# Nanobody mutations against a Thalassotalea DUF3316 domain-containing protein

The surface this nanobody covers on the Thalassotalea DUF3316 domain-containing protein has two main parts: an acidic loop, and a nearby helix with the turn that follows it. All structures and binding effects here come from computation, and none has been measured.

Target: MKNLASTLAILTSLYVHCAFAQGTTIELPLMEDARVFYQDTAKLPYVANFYTRSSQQEIVAFYRDSLGEVTSQETKRGRLTLHFANADVQYRVVISQQNNMRQVDIIAQ

Starting nanobody: QVQLVESGGGLVQPGRSLRLSCAASGYFLKWRRRAWYRQAPGKQRELVASISGFGKTTYADSVKGRFTISRDNGKNTVYLQMNSLKPEDTAVYYCNVIGRDYWGQGTQVTVSS

Here is the predicted structure of the unmutated complex.
Amino acid sequence: MKNLASTLAILTSLYVHCAFAQGTTIELPLMEDARVFYQDTAKLPYVANFYTRSSQQEIVAFYRDSLGEVTSQETKRGRLTLHFANADVQYRVVISQQNNMRQVDIIAQ
Amino acid sequence: QVQLVESGGGLVQPGRSLRLSCAASGYFLKWRRRAWYRQAPGKQRELVASISGFGKTTYADSVKGRFTISRDNGKNTVYLQMNSLKPEDTAVYYCNVIGRDYWGQGTQVTVSS
């Protein structure tokens, strides 16, 4: 009559060791009104490009809600670039004007 | 179009617990900041708790340590676990999607001996 309890303890320890690897799924946040015209998530860097009728302020607010604080930003030739760091992933969001819409490019690496 | 449905309210004694749920119809809400507000009779609606699309939470000072907001993106649902309830927690509780004007009809919570 030996140690069924010892066998269970070993199995539970193995499952705990895998938990952190399962929590690092990388997804690209997309707005509800996004009209996606390109997406490649087969390998890093993950990329999506979409059009939206949302304002720049609304796009910025969406990415703050989904990715956290902006770590840096720049504007060049009317394009706003936002950088975020979330769960060891670097995100870059580029917002530009396209006629009566905005183009959003999101890159994760 | 988005609809929000709150549930889980009721009448409970002080010190007891309730869990509220806010189910949303709409698969795009997993990235949005979701919130619980409450409104007691004769008072302004106040923010109780919020949770961002990446899981960061905020709480009103009056509920810190007692209430916990959480989300299940697979069910498009947000929860409010309310422990150690007090009579001053009596209110209609509403869920909301911050940045959008989407509100549910509310669920009544009454804490009374």

Numbering runs sequentially along each chain, without an antibody scheme. At the start, binder K30, W31 and R32 meet the target loop around E27–E32, while binder R33, G53 and F54 meet target D65–G68. Each step mutates the current lead, the best design so far.

## R32Y and T58D

Binder R32 in CDR1 forms a salt bridge with target E32 and rests against target F62. T58 in CDR2 has no steady contact. The binder with R32Y and T58D should bind more avidly than the starting design, and becomes the current lead.

Y32 touches both target residues and hydrogen-bonds to the E32 backbone, while binder Y102 gains a hydrogen bond to E32. D58 makes no lasting contact, so the tyrosine is the likelier cause, though the mutations are not separated.

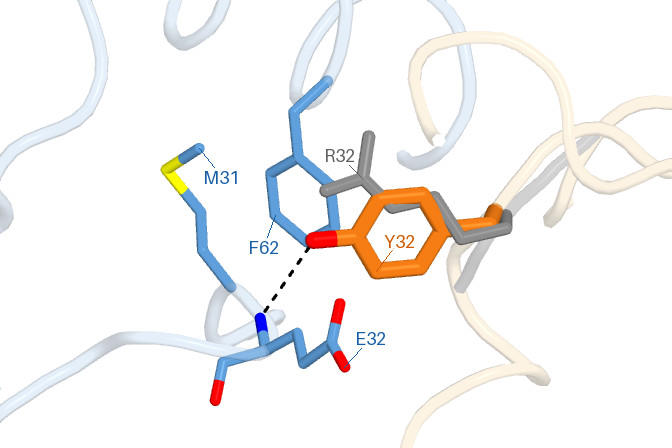
R32Y near target M31, E32 and F62, with the old side chain gray, the new one orange and target residues blue. Only one of the repeated predictions is pictured each time, with dashes for its possible hydrogen bonds; the text follows the consensus of the predictions, so the two can differ.

## R33F

Binder R33 in CDR1 lies against target D65 and forms a salt bridge with it. R33F probably impairs binding severely and is dropped.

No reliable bound structure emerges. Phenylalanine has no charge to offer the aspartate, which may explain the loss.

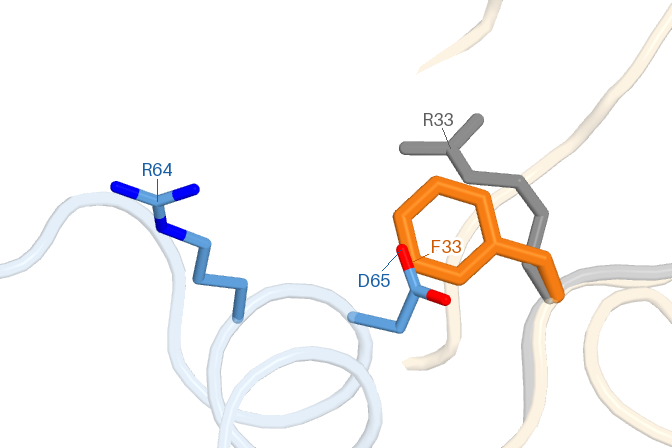
R33F overlaid on the earlier pose, near target R64 and D65.

## S52R and G53L

In CDR2, S52 touches target D65 and G53 shares a backbone-to-backbone hydrogen bond with it. Relative to the current lead, S52R with G53L makes the predicted interaction weaker, and neither is kept.

R52 gains a salt bridge to D65, but L53 only grazes the target and loses the backbone bond. Binder F54 trades target D65 and G68 for N86, and binder W31 leaves target S66. The added bulk may prevent a close approach.

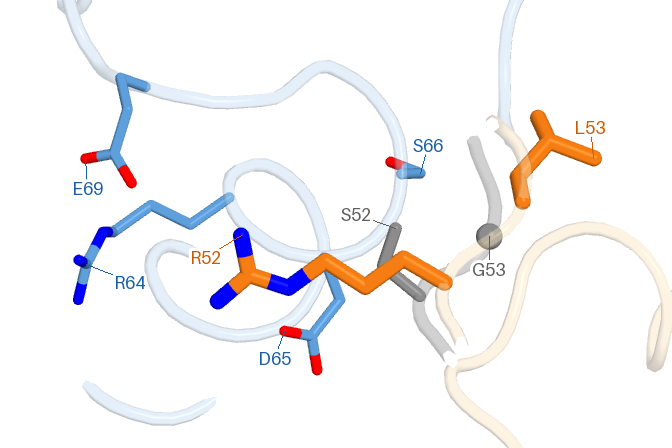
S52R and G53L near target R64, D65, S66 and E69.

## W31I and Y102K

Binder W31 spans target E27, P29, F62 and S66, while Y102 in CDR3 touches and hydrogen-bonds to target E32. W31I with Y102K is flagged for a large predicted affinity loss and set aside.

The model cannot place this variant with confidence. Isoleucine is probably too small to bridge loop and helix, but either lost ring could be responsible.

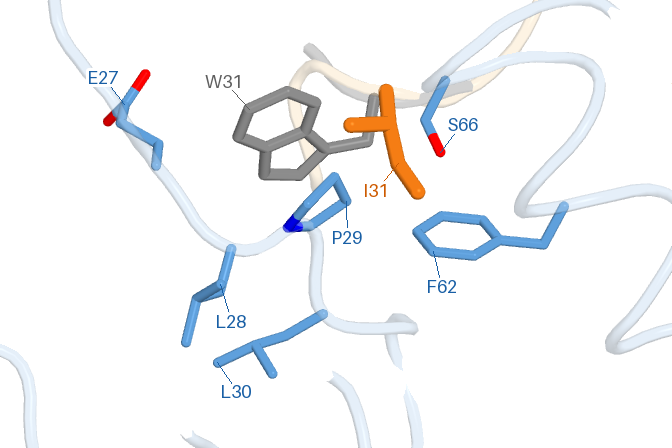
W31I overlaid on the earlier pose, near target E27, P29, F62 and S66.

## Y32K

Binder Y32 sits against target E32 and F62 and hydrogen-bonds to the E32 backbone. Y32K leaves the binder's predicted hold much looser, so tyrosine stays.

The binding mode becomes uncertain. Positive charge near the glutamate seems insufficient, perhaps because lysine lacks a flat surface to lay against F62.

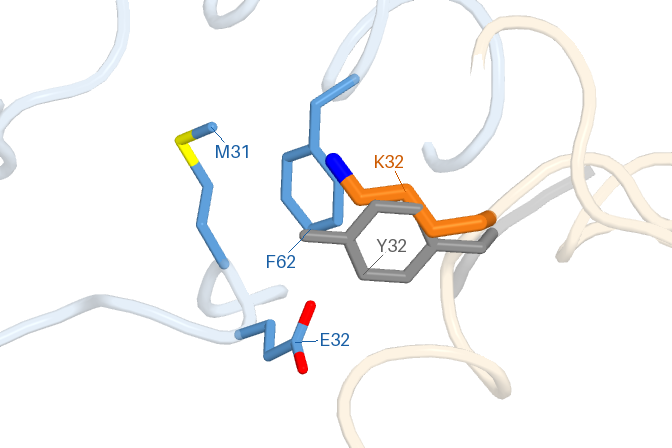
Y32K overlaid on the earlier pose, near target M31, E32 and F62.

## R33W

Binder R33 still pairs with target D65. The binder with R33W should bind far less avidly than the current lead, and is discarded.

No dependable pose is found. Two different aromatics now fare alike here, suggesting that ring surface cannot replace the salt bridge.

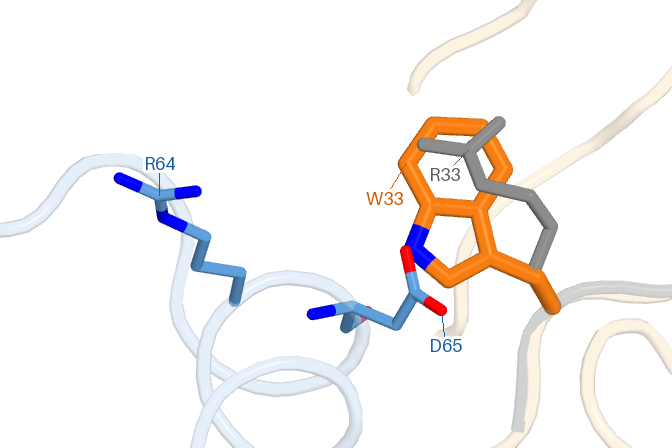
R33W overlaid on the earlier pose, near target R64 and D65.

## F28A and Y32R

F28 in CDR1 has no steady target contact, while binder Y32 engages target E32 and F62. F28A with Y32R probably impairs binding, and the current lead stands.

R32 recovers its salt bridge to E32 and touches F62, but the pose shifts and binder Y102 loses E32. Tyrosine at 32 may help position Y102, although F28A could also contribute by reshaping CDR1.

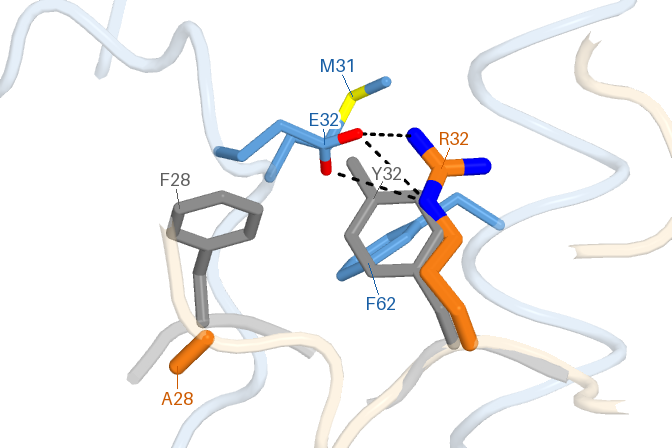
Y32R and F28A, shown with target M31, E32 and F62.

## Y32N

Binder Y32 offers a ring to target F62 and a hydrogen bond to the target E32 backbone. Relative to the current lead, Y32N makes the computed interaction much weaker and is not retained.

No convincing complex results. Asparagine can form hydrogen bonds but is probably too short to reach both partners.

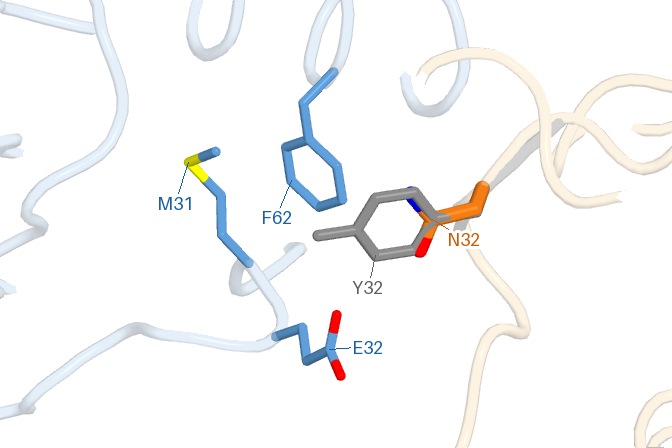
Y32N overlaid on the earlier pose, near target M31, E32 and F62.

## I98V

I98 in CDR3 makes no lasting contact with the target. I98V is flagged for a predicted affinity gain and joins the current lead.

V98 has no steady contact either, so the contacts do not explain the improvement.

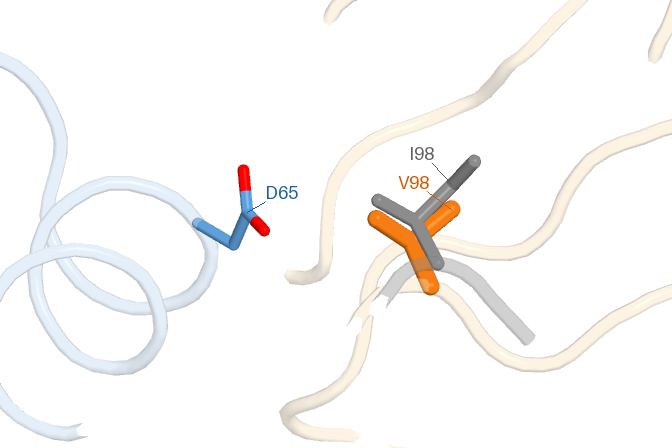
I98V, shown with target D65.

## Y32F

Binder Y32 lies against target E32 and F62, and Y32F removes only its hydroxyl. The mutation leaves the predicted hold much looser and is dropped.

The pose is no longer reliable. The hydroxyl's bond to the E32 backbone therefore looks important, and a ring alone appears insufficient.

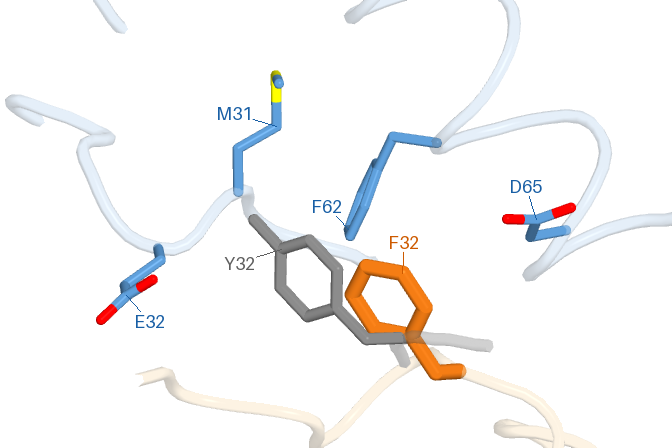
Y32F near target M31, E32, F62 and D65.

## F54H

Binder F54 in CDR2 covers target D65, S66, L67 and G68. The binder with F54H should bind about as avidly as the current lead, which stays unchanged.

H54 covers the same residues and adds hydrogen bonds to the backbone of target R64 and D65. These may only offset the cost of burying a more polar ring.

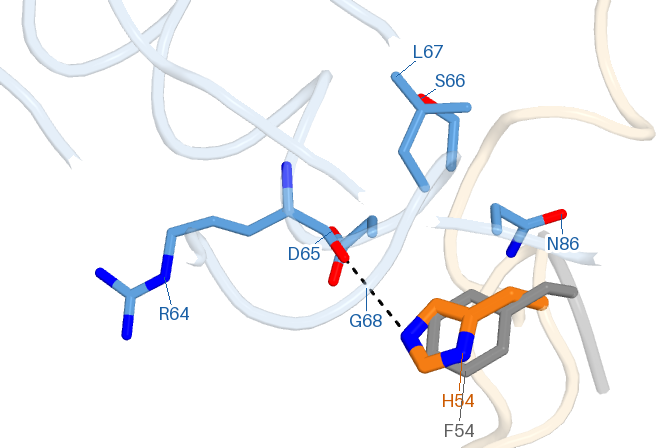
F54H near target R64–G68 and N86.

## Y32H and F54K

Binder Y32 contacts target E32 and F62, and binder F54 rests on target D65–G68. Y32H with F54K probably impairs binding greatly, and neither is kept.

The model finds no trustworthy placement. Given the earlier results at 32, the shorter histidine could account for this, so the effect of K54 remains unknown.

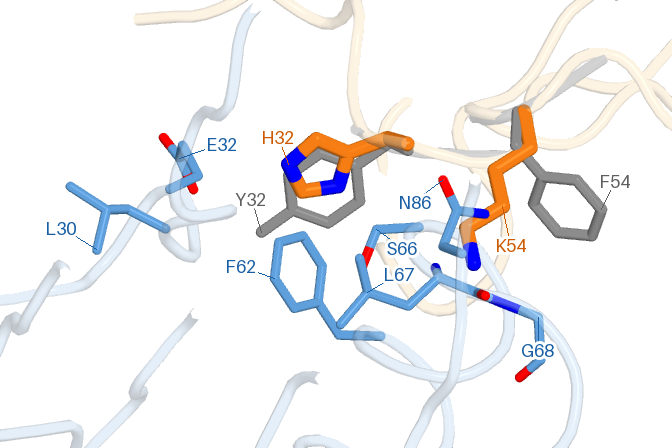
F54K and Y32H overlaid on the earlier pose, near target E32, F62 and S66–G68.

## G99A

G99 in CDR3 has no steady target contact. Relative to the current lead, G99A makes the predicted interaction weaker, so glycine stays.

A99 just brushes target D65, and binder R100 gains a hydrogen bond to target S54. Neither explains the loss, though CDR3 may need glycine's backbone freedom.

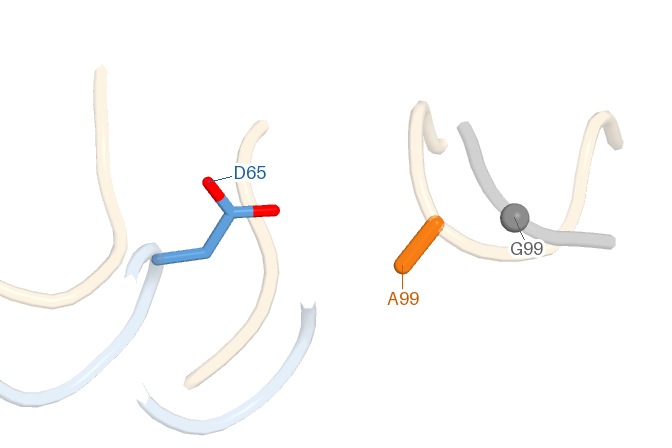
G99A, shown with target D65.

## Y27P

Binder Y27 in CDR1 touches target E32 and hydrogen-bonds to the backbone of target L30. Y27P is flagged as making little difference to predicted affinity and is not adopted.

P27 keeps the E32 contact without the hydrogen bond. That bond may be worth little, or proline's rigidity may compensate.

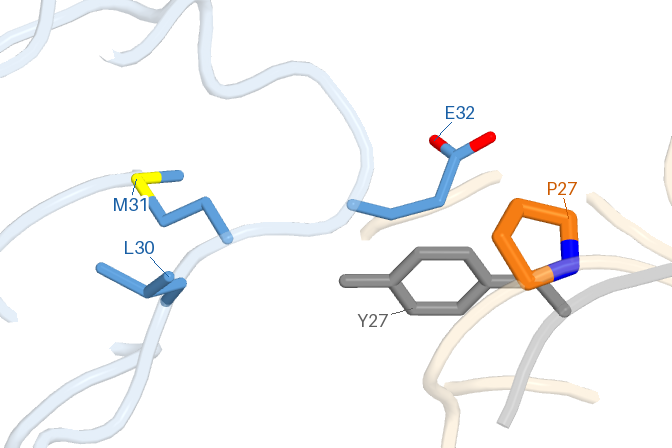
Y27P near target L30, M31 and E32.

## F54Y

Binder F54 lies across target D65–G68 at the end of the helix. F54Y leaves the predicted hold tighter and enters the current lead.

Y54 rests against D65, L67 and G68 with no new hydrogen bond, so the contacts give no clear reason. A full-sized ring with a polar tip may suit this turn.

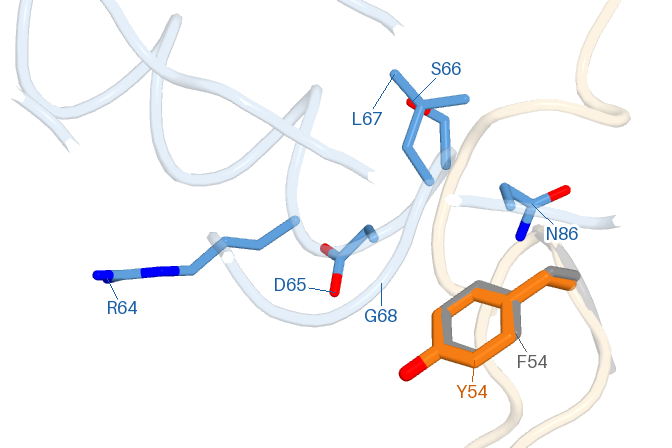
F54Y near target R64–G68 and N86.

## Y27R and R34M

Binder Y27 now touches only target E32, and R34 in CDR1 has no steady contact. The binder with Y27R and R34M should bind more avidly than the current lead, and both mutations are kept.

R27 hydrogen-bonds to the backbone of target E32 and A34, while M34 makes no lasting contact. Binder F28 now meets target L30 and M31, and binder W31 reaches target L28. Arginine may draw CDR1 closer to the loop, but R34M could share the credit.

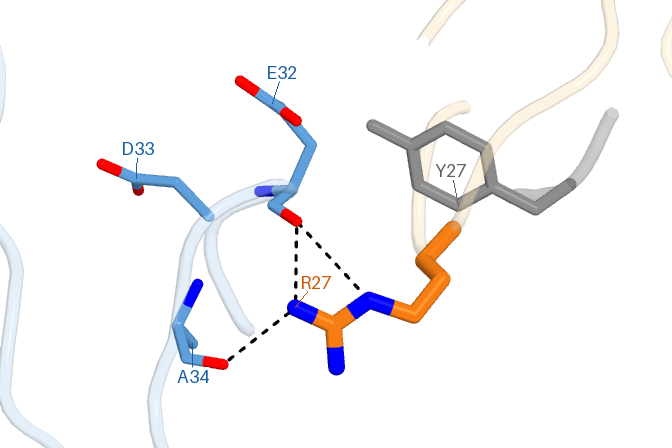
Y27R near target E32, D33 and A34.

## The resulting design

The best design carries Y27R, R32Y, R34M, F54Y, T58D and I98V. It is predicted to bind far better than the start, with a confidently modelled interface.

Final nanobody: QVQLVESGGGLVQPGRSLRLSCAASGRFLKWYRMAWYRQAPGKQRELVASISGYGKTDYADSVKGRFTISRDNGKNTVYLQMNSLKPEDTAVYYCNVVGRDYWGQGTQVTVSS

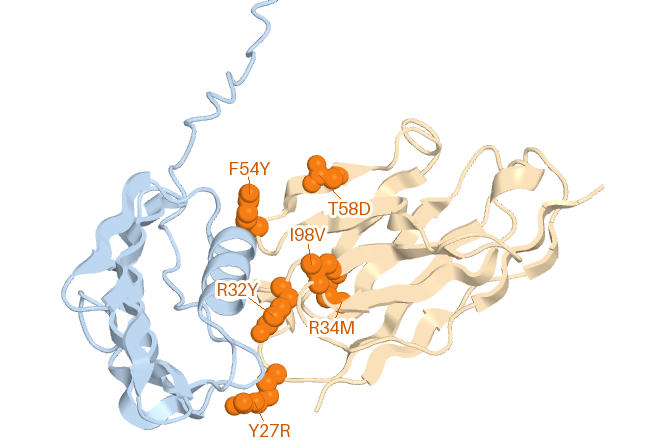
The final complex, with the target pale blue, the binder pale orange and mutated side chains as orange spheres.

## What the target wants

The predictions favor a binder that grips loop and helix together, mainly through CDR1. Binder position 32 wants tyrosine, whose ring meets target F62 while its hydroxyl appears to anchor the E32 backbone. Position 33 wants a positive partner for target D65, here arginine. Broad rings at W31 and Y102 look valuable, though they are only tested together.

Along the target's acidic loop, the favored design uses R27 for backbone hydrogen bonds, F28 for nonpolar contact, and K30 and R100 for salt bridges. At the helix end, it keeps G53 close to the target backbone and prefers tyrosine at 54 over phenylalanine or histidine.

The predictions argue against replacing Y32, putting aromatics at 33, enlarging 52 and 53 together, or adding a side chain at 99. Extra salt bridges and hydrogen bonds do not guarantee a predicted gain, and residues without steady contact, such as binder V98, can still matter.